# Designing a nanobody against an Smr domain-containing protein from Oscillospiraceae

The target is an Smr domain-containing protein from Oscillospiraceae.

Target sequence: MKAITRELNLELGRPTADEALRRLEAELEAARHMNTPLLKLIHGYGSSGKGGRIRTASRKYLLAQQEKGRIAAVVPGERFTIFDETTRRALQQYPHLRQDRDLERENMGVTFVFMRRF

Starting nanobody, numbered sequentially along the chain: QVQLVESGGGLVQAGGSLRLSCAASGFTLSDDLVYWYRQAPGKEREWVAAINYRKGRTRYADSVKGRFTISRDNAKNTVYLQMNSLKPEDTAVYYCNVLALPPRGPREEYWGQGTQVTVSA

Co-folded model of the target and the binder:
């Protein structure tokens, strides 16, 4: 049963940062309506020409949404580790995340978005 | 088939040292995450230390930083926890926990049966 994590590959189709951001906006709105508790964003970080910009735009947008109270928490992949307080709380609420391949990998190309407080 | 065997626990006086071992069999440690947890009677299991086996990067709980060291020996397929300057509050059953990374799919979780560490005043 994997219904509580929605994985979004924002690099799919080699979009511009603006195109990727518009998709993220739409997916976050859908997640609010569908009560999706957790999203995992794949946005890259490297020299692909668009991966680093997609990461930057996406994380800036997510911070703004968190400040507005529209999402509960944002965990960058580089902080997805048992040493991070937010991550420890998330692992208690969503134990299946212990099986996520990116745990303790400091993957700067992903970001976890938690829609509900825990 | 897959087994994790902890050893090296025992009784030690405060200020003493112990080295715990976690030997893996049934698979070869590679890109795995290896943790040490501990649990005192009547308390919740708490995380102690972690190592990314391939990269050798380590992290520690604040309560053990500077006293405990996690390390690996690839030739023996084994992870160690060196515990120095032991205190009575370190008394617990210590568990090895491996989050294995198969070629495909999610991580697979394994636990050892634990080894007792008792630190007397």

All structures and binding effects described here are predicted by computation; none has been measured in a laboratory.

## The binder's loops facing Arg101 and Arg98

What happens when the binder's CDR3 takes the substitution Gly105Asp? The variant is predicted to bind far worse than the starting design, which remains the template, meaning the best design so far. The backbone of Gly105 hydrogen-bonds to the target's Arg101. An acid might seem a good partner for that arginine, but with aspartate no reliable complex emerges. The loop may need a backbone shape that glycine adopts more easily.

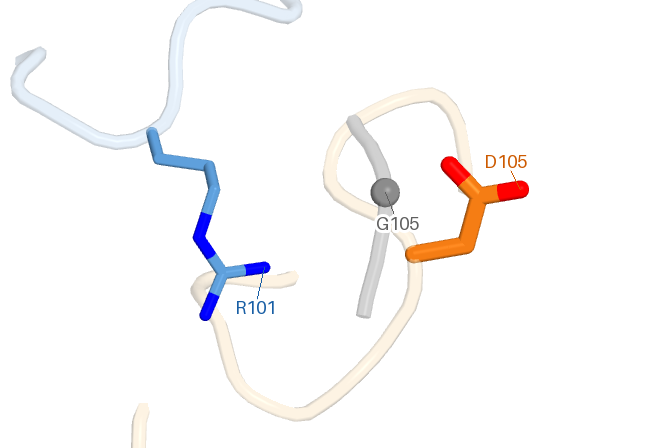
Gly105Asp laid onto the earlier pose near the target's Arg101, with the old residue in gray, the new one in orange and target residues in blue. Each close-up shows one of several predicted models, with close polar atoms joined by dashes; only those that persist from model to model count as bonds in the text.

How does the nanobody respond to Tyr35Glu/Asn52Gly, in CDR1 and CDR2? The pair is predicted to strengthen binding greatly and becomes the template. Tyr35 rested against the target's Ile82, whereas Glu35 forms a salt bridge with the target's Arg98. Position 52 stays marginal, grazing the target's Glu104 before and Phe83 after. The binder's Leu33 now meets Ile82, and its Arg59 and Arg107 gain packing against the target's Arg88 and Leu103, respectively. The new charge pair is a plausible cause, though the two substitutions share the credit.

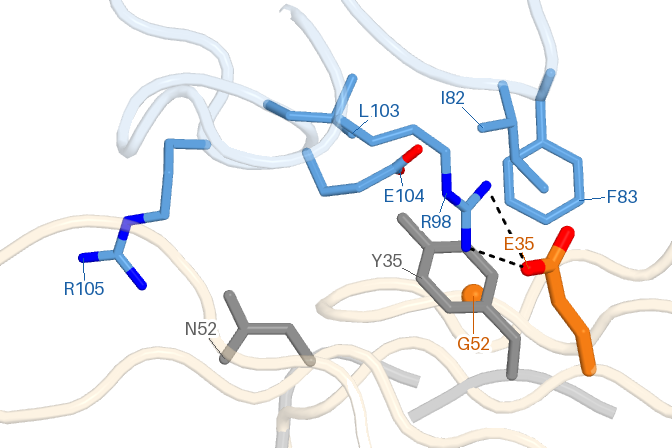
Tyr35Glu/Asn52Gly, with target residues including Ile82, Phe83, Arg98 and Glu104.

What about Leu33Met in CDR1 together with Arg107Gln in CDR3? This combination is predicted to bind much more weakly. In the template, Leu33 lies against the target's Ile82 and Glu104. Arg107 pairs backbone to backbone with the target's Gln99, packs against Gln99 and Leu103, and hydrogen-bonds to the Leu103 backbone. The variant has no dependable placement. Glutamine is shorter than arginine and uncharged, and methionine is more flexible than leucine, so either could contribute.

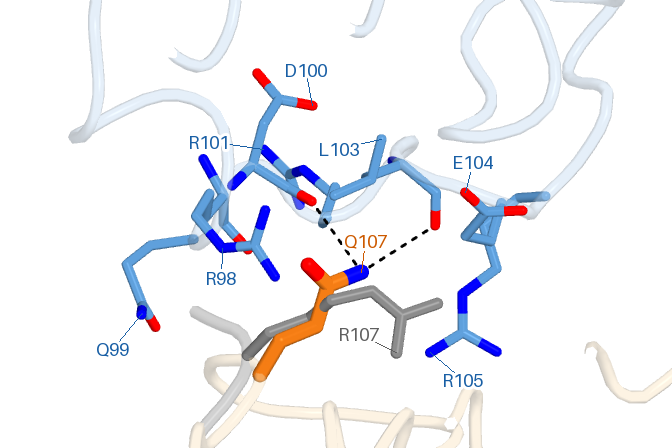
Arg107Gln beside the target's stretch from Arg98 to Arg105.

Does the length of the binder's acid matter, as in Glu35Asp? The shorter version is predicted to bind worse, so glutamate stays. Aspartate keeps the negative charge but has one fewer methylene group, and the salt bridge to the target's Arg98 dwindles to a faint contact. This suggests that position 35 needs glutamate's reach.

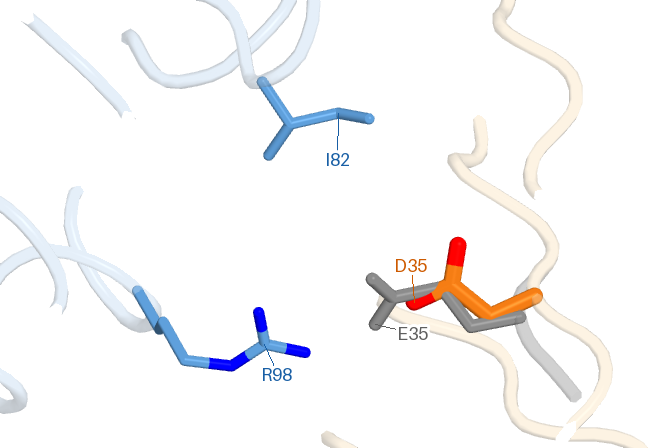
Glu35Asp with the target's Ile82 and Arg98.

What does the same shortening do in CDR3, with Glu109Asp? Here it is predicted to strengthen binding, and the variant becomes the template. Asp109 keeps the salt bridge that glutamate made with the target's Arg98 and also packs against that residue. Elsewhere, the binder's Leu33 and Ala50 gain contact with the target's Phe83. The shorter acid may let the surfaces settle closer together. The preferred length of an acid evidently depends on where it sits relative to its partner.

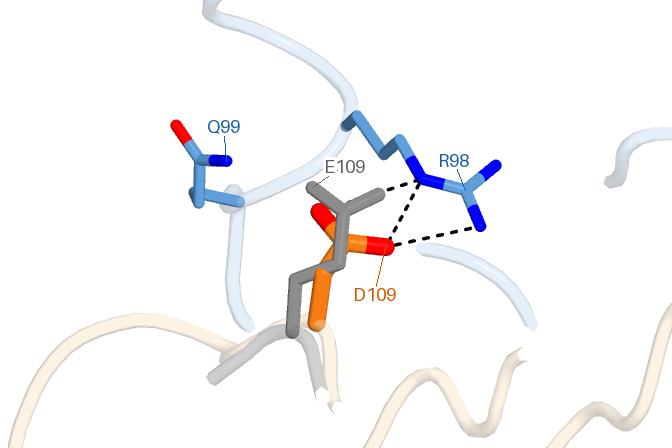
Glu109Asp with the target's Arg98 and Gln99.

## CDR2 at Phe83 and CDR3 along the target's Arg98 to Leu103

What follows from replacing two CDR2 arginines through Arg57Asn/Arg59Trp? The design is predicted to bind far worse, and the template is unchanged. Both arginines lay against the target's Phe83, with Arg57 also forming a salt bridge to Glu106 and Arg59 touching Arg88. The variant sits in a different pose, where Asn57 packs against Glu106 and Trp59 meets the target's Tyr45 and Met108. Those new hydrophobic contacts apparently cannot make up for leaving the original arrangement.

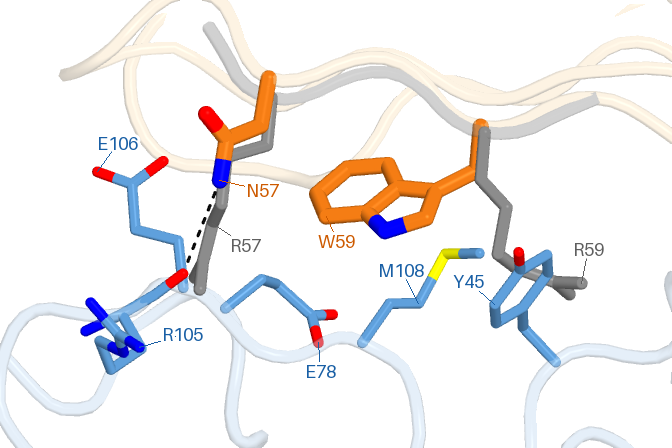
Arg57Asn/Arg59Trp, with the old binder laid onto the new pose, near target residues including Tyr45, Glu106 and Met108.

How does a hydrophobic side chain fare in CDR3, with Arg107Leu? This single substitution is predicted to weaken binding sharply, and it leaves no trustworthy pose. Leucine could in principle pack against the target's Leu103, but it is shorter than arginine and its side chain cannot donate a hydrogen bond. Arginine probably serves twice here, offering a long stem for packing and a polar tip for the target's backbone.

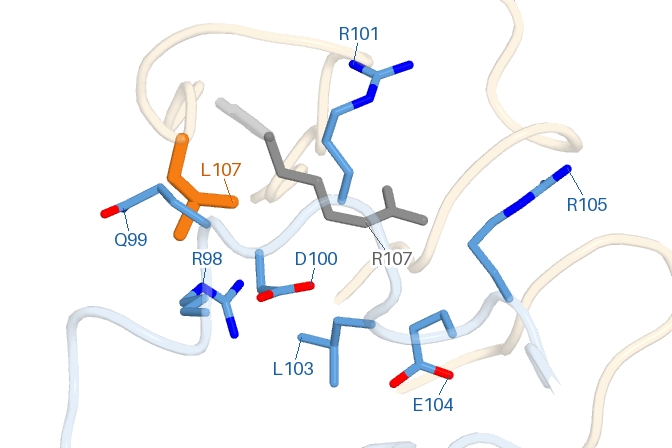
Arg107Leu laid onto the earlier pose, beside target residues including Gln99 and Leu103.

What is the effect of Leu99Phe, also in CDR3? The aromatic variant is predicted to bind much worse. The binder's Leu99 packs against the target's Arg98, and with phenylalanine the complex can no longer be placed with confidence. Aromatic rings often stack well on arginine, but this one may be too large and rigid for a site where the binder's Glu35 and Asp109 also need access.

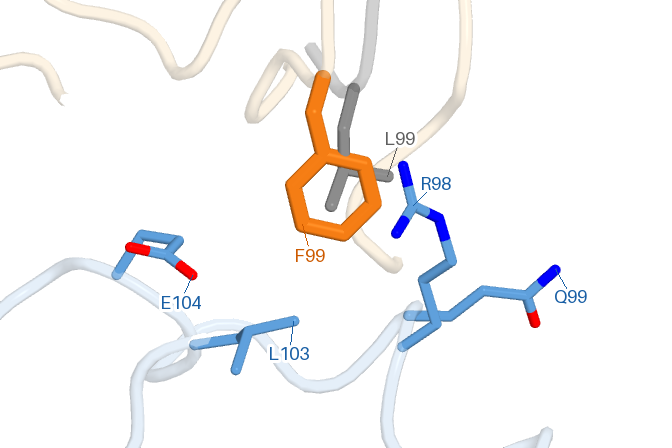
Leu99Phe with the target's Arg98, Gln99, Leu103 and Glu104.

And what of Asn97Trp, near the start of the same loop? It too is predicted to bind far more weakly, without a reliable pose, so the template stands. The binder's Asn97 hydrogen-bonds to the target's Arg98. Tryptophan lacks the amide oxygen that can accept a hydrogen bond from arginine, and it adds considerable bulk. Both changes probably disturb the pocket around Arg98.

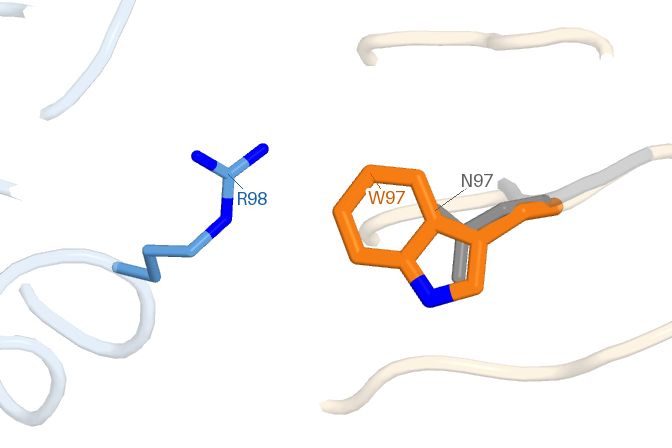
Asn97Trp next to the target's Arg98.

What comes of Arg59Glu in CDR2 combined with Pro102Gln in CDR3? The pair is predicted to weaken binding and is set aside. Arg59 placed a positive charge near the target's Arg88, and Glu59 turns that into a salt bridge while still packing against Phe83 and Arg88. Gln102 preserves the backbone hydrogen bond to the target's Arg101. The contacts therefore do not explain the loss. Removing proline may loosen the loop, but neither substitution is tested alone.

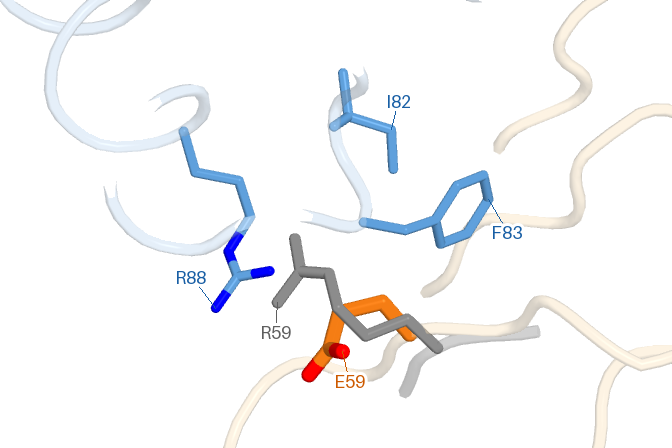
Arg59Glu with the target's Ile82, Phe83 and Arg88.

Where does Thr58Gln/Arg107Lys, spanning CDR2 and CDR3, leave the design? It is predicted to bind far worse than the template. Position 58 only brushes the target's Phe83 in either form. Lys107 still touches the target's Gln99 and hydrogen-bonds to the backbone of Asp100, Arg101 and Leu103. However, it loses the backbone pairing with Gln99 and the packing on Leu103, and it brings its charge close to the target's Arg105. The binder's Lys55 also loses a salt bridge to the target's Glu106. Positive charge alone seems insufficient at 107, although Thr58Gln could share the blame.

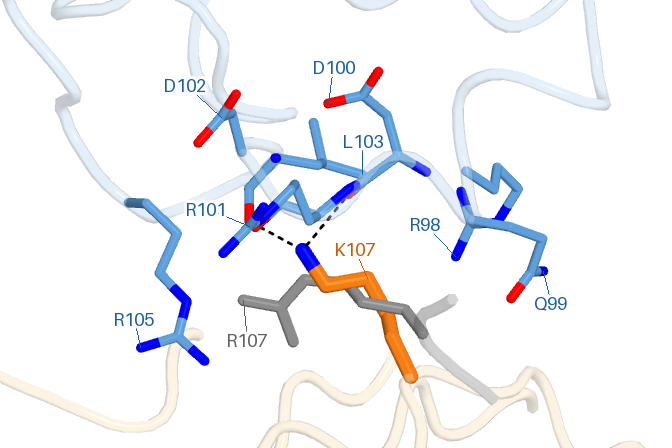
Arg107Lys beside target residues including Gln99, Asp100, Arg101, Leu103 and Arg105.

## The binder's side chains near Arg101 and Glu106

What does Arg104Ser do in the middle of CDR3? With serine, the nanobody is predicted to bind more tightly, and this becomes the template. Both the old and the new residue make only glancing contact with the target's Arg101, so direct contacts do not account for the gain. One possibility is that removing a positive charge eases the approach to a target loop carrying Arg101 and Arg105.

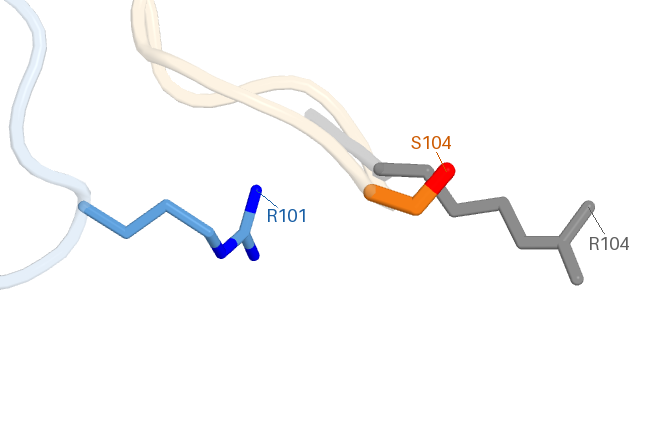
Arg104Ser near the target's Arg101.

How does the same exchange play out in CDR2, as Arg57Ser? Predicted binding is essentially unchanged, and the template keeps its arginine. Ser57 still touches the target's Phe83 but gives up the salt bridge to Glu106. That charge pair appears to contribute little, perhaps because it is exposed to water or because the binder's Lys55 also pairs with Glu106 in the template.

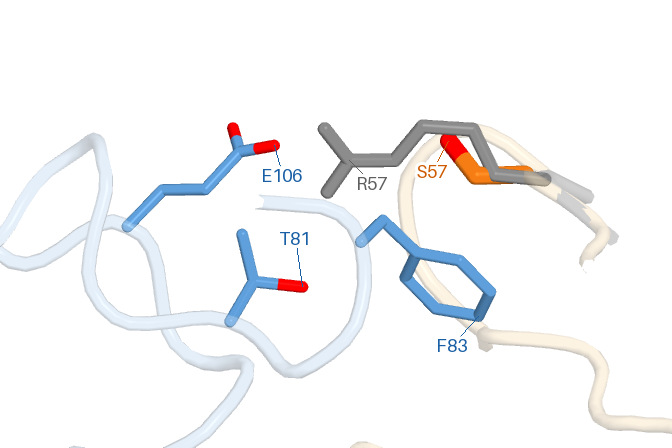
Arg57Ser with the target's Thr81, Phe83 and Glu106.

Is the answer any different for Arg107Ser? This variant is predicted to bind much more weakly. Serine only skims the target's Arg98, Gln99 and Leu103, and the hydrogen bonds made at this position disappear, including the backbone pairing with Gln99. The binder's Lys55 and Arg57 also lose their salt bridges to the target's Glu106. Some packing appears elsewhere, such as the binder's Trp47 on the target's Arg88, without compensating. The arginine side chain seems to help hold the wider interface in position.

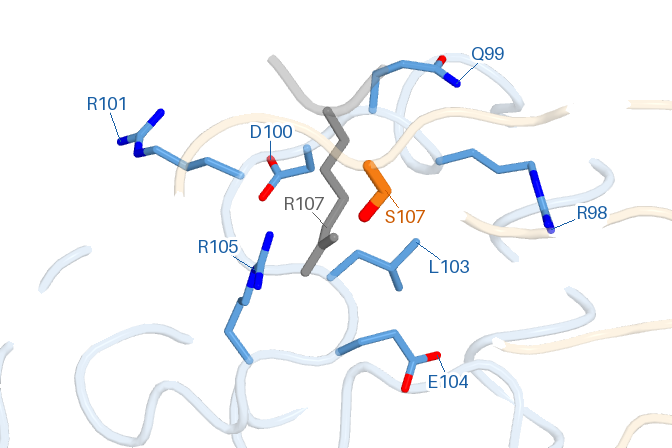
Arg107Ser beside target residues including Arg98, Gln99 and Leu103.

## The Ile82 and Phe83 patch and the CDR3 loop

What results from Ala50Val/Arg59Asn in CDR2? The pair is predicted to bind worse and is not kept. Ala50 touched the target's Phe83, and valine reaches Ile82 as well. Asn59 stays on Phe83 but loses both the packing and the like-charge encounter with the target's Arg88. The binder's Asp31 gains a salt bridge to the target's Arg105. Crowding at 50 or lost packing at 59 might outweigh these apparent gains, and this round cannot separate them.

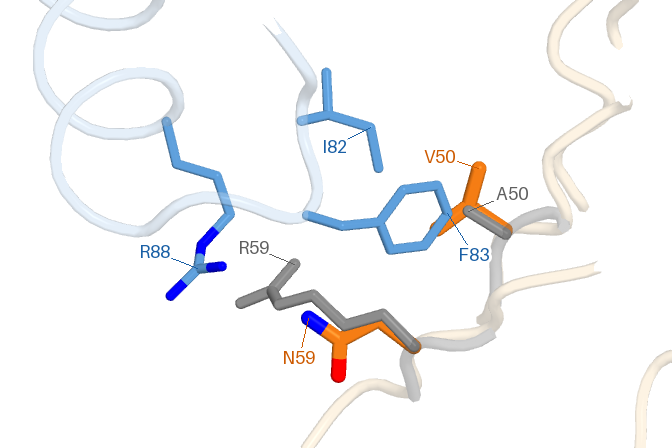
Ala50Val/Arg59Asn with the target's Ile82, Phe83 and Arg88.

How does CDR3 respond to two hydrophobic residues, Ser104Leu/Arg107Phe? They are predicted to weaken binding severely, and no convincing complex forms. Ser104 had little contact with the target's Arg101 to lose, while Arg107 held Gln99 and Leu103. Phenylalanine cannot supply arginine's side-chain hydrogen bond. Given the single substitutions already seen at 107, that position is the likelier cause, though leucine's own effect at 104 is unknown.

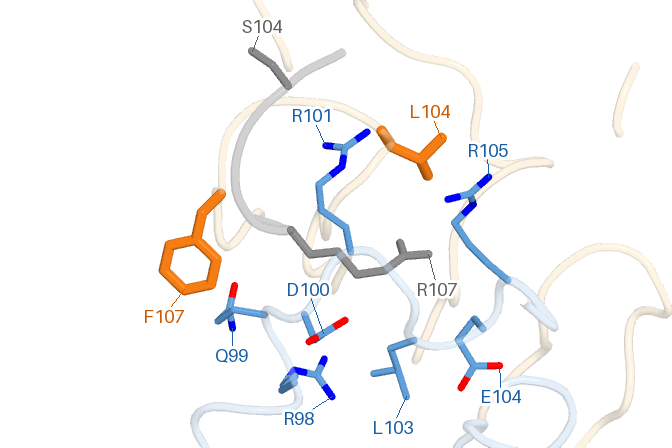
Ser104Leu/Arg107Phe laid onto the earlier pose, beside target residues including Gln99, Arg101 and Leu103.

What does Ala50Ile do on its own in CDR2? It is predicted to bind far worse, leaving the template in place. Like valine, isoleucine touches both Ile82 and Phe83 of the target, but the binder's Leu33 loses its contact with Phe83. The binder's Arg54 trades its proximity to the target's Arg105 for a salt bridge with Glu106, which does not rescue the design. Together with the valine result, this suggests that a branched side chain at 50 crowds a patch that alanine already fits.

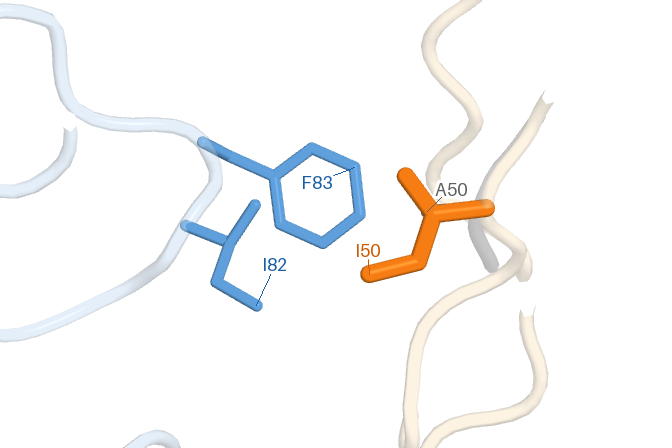
Ala50Ile with the target's Ile82 and Phe83.

## What this target wants from a binder

The best design carries Tyr35Glu/Asn52Gly/Arg104Ser/Glu109Asp. It is predicted to bind far better than the starting nanobody, and its interface is modelled with confidence.

Its sequence: QVQLVESGGGLVQAGGSLRLSCAASGFTLSDDLVEWYRQAPGKEREWVAAIGYRKGRTRYADSVKGRFTISRDNAKNTVYLQMNSLKPEDTAVYYCNVLALPPSGPREDYWGQGTQVTVSA

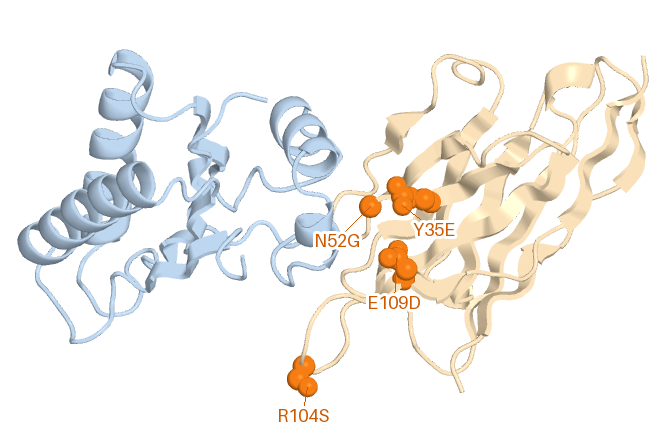
The whole final complex, with the target in pale blue, the binder in pale orange and the side chains that differ from the start as orange spheres.

The predictions favor a close-fitting, partly acidic pocket around the target's Arg98. The binder supplies it with the longer acid at Glu35, the shorter acid at Asp109, a hydrogen bond from Asn97 and packing from Leu99. Large aromatic residues at 97 or 99 are best avoided.

Along the target's Gln99 to Leu103, the predictions favor keeping the binder's Arg107, since every variant that replaces it is predicted to bind far worse. The backbones of the binder's Pro102, Pro103 and Gly105 hydrogen-bond to the target's Arg101. Glycine is preferred to aspartate at 105, and serine to arginine at 104.

At the target's Ile82 and Phe83, the models favor modest packing from the binder's Leu33 and a small Ala50. Arg59 is reasonable to keep, although it was only ever changed alongside another residue, and the salt bridge from Arg57 looks dispensable. Across this surface, an added contact or charge pair is no guarantee of tighter predicted binding, and side-chain length and fit appear to count for more.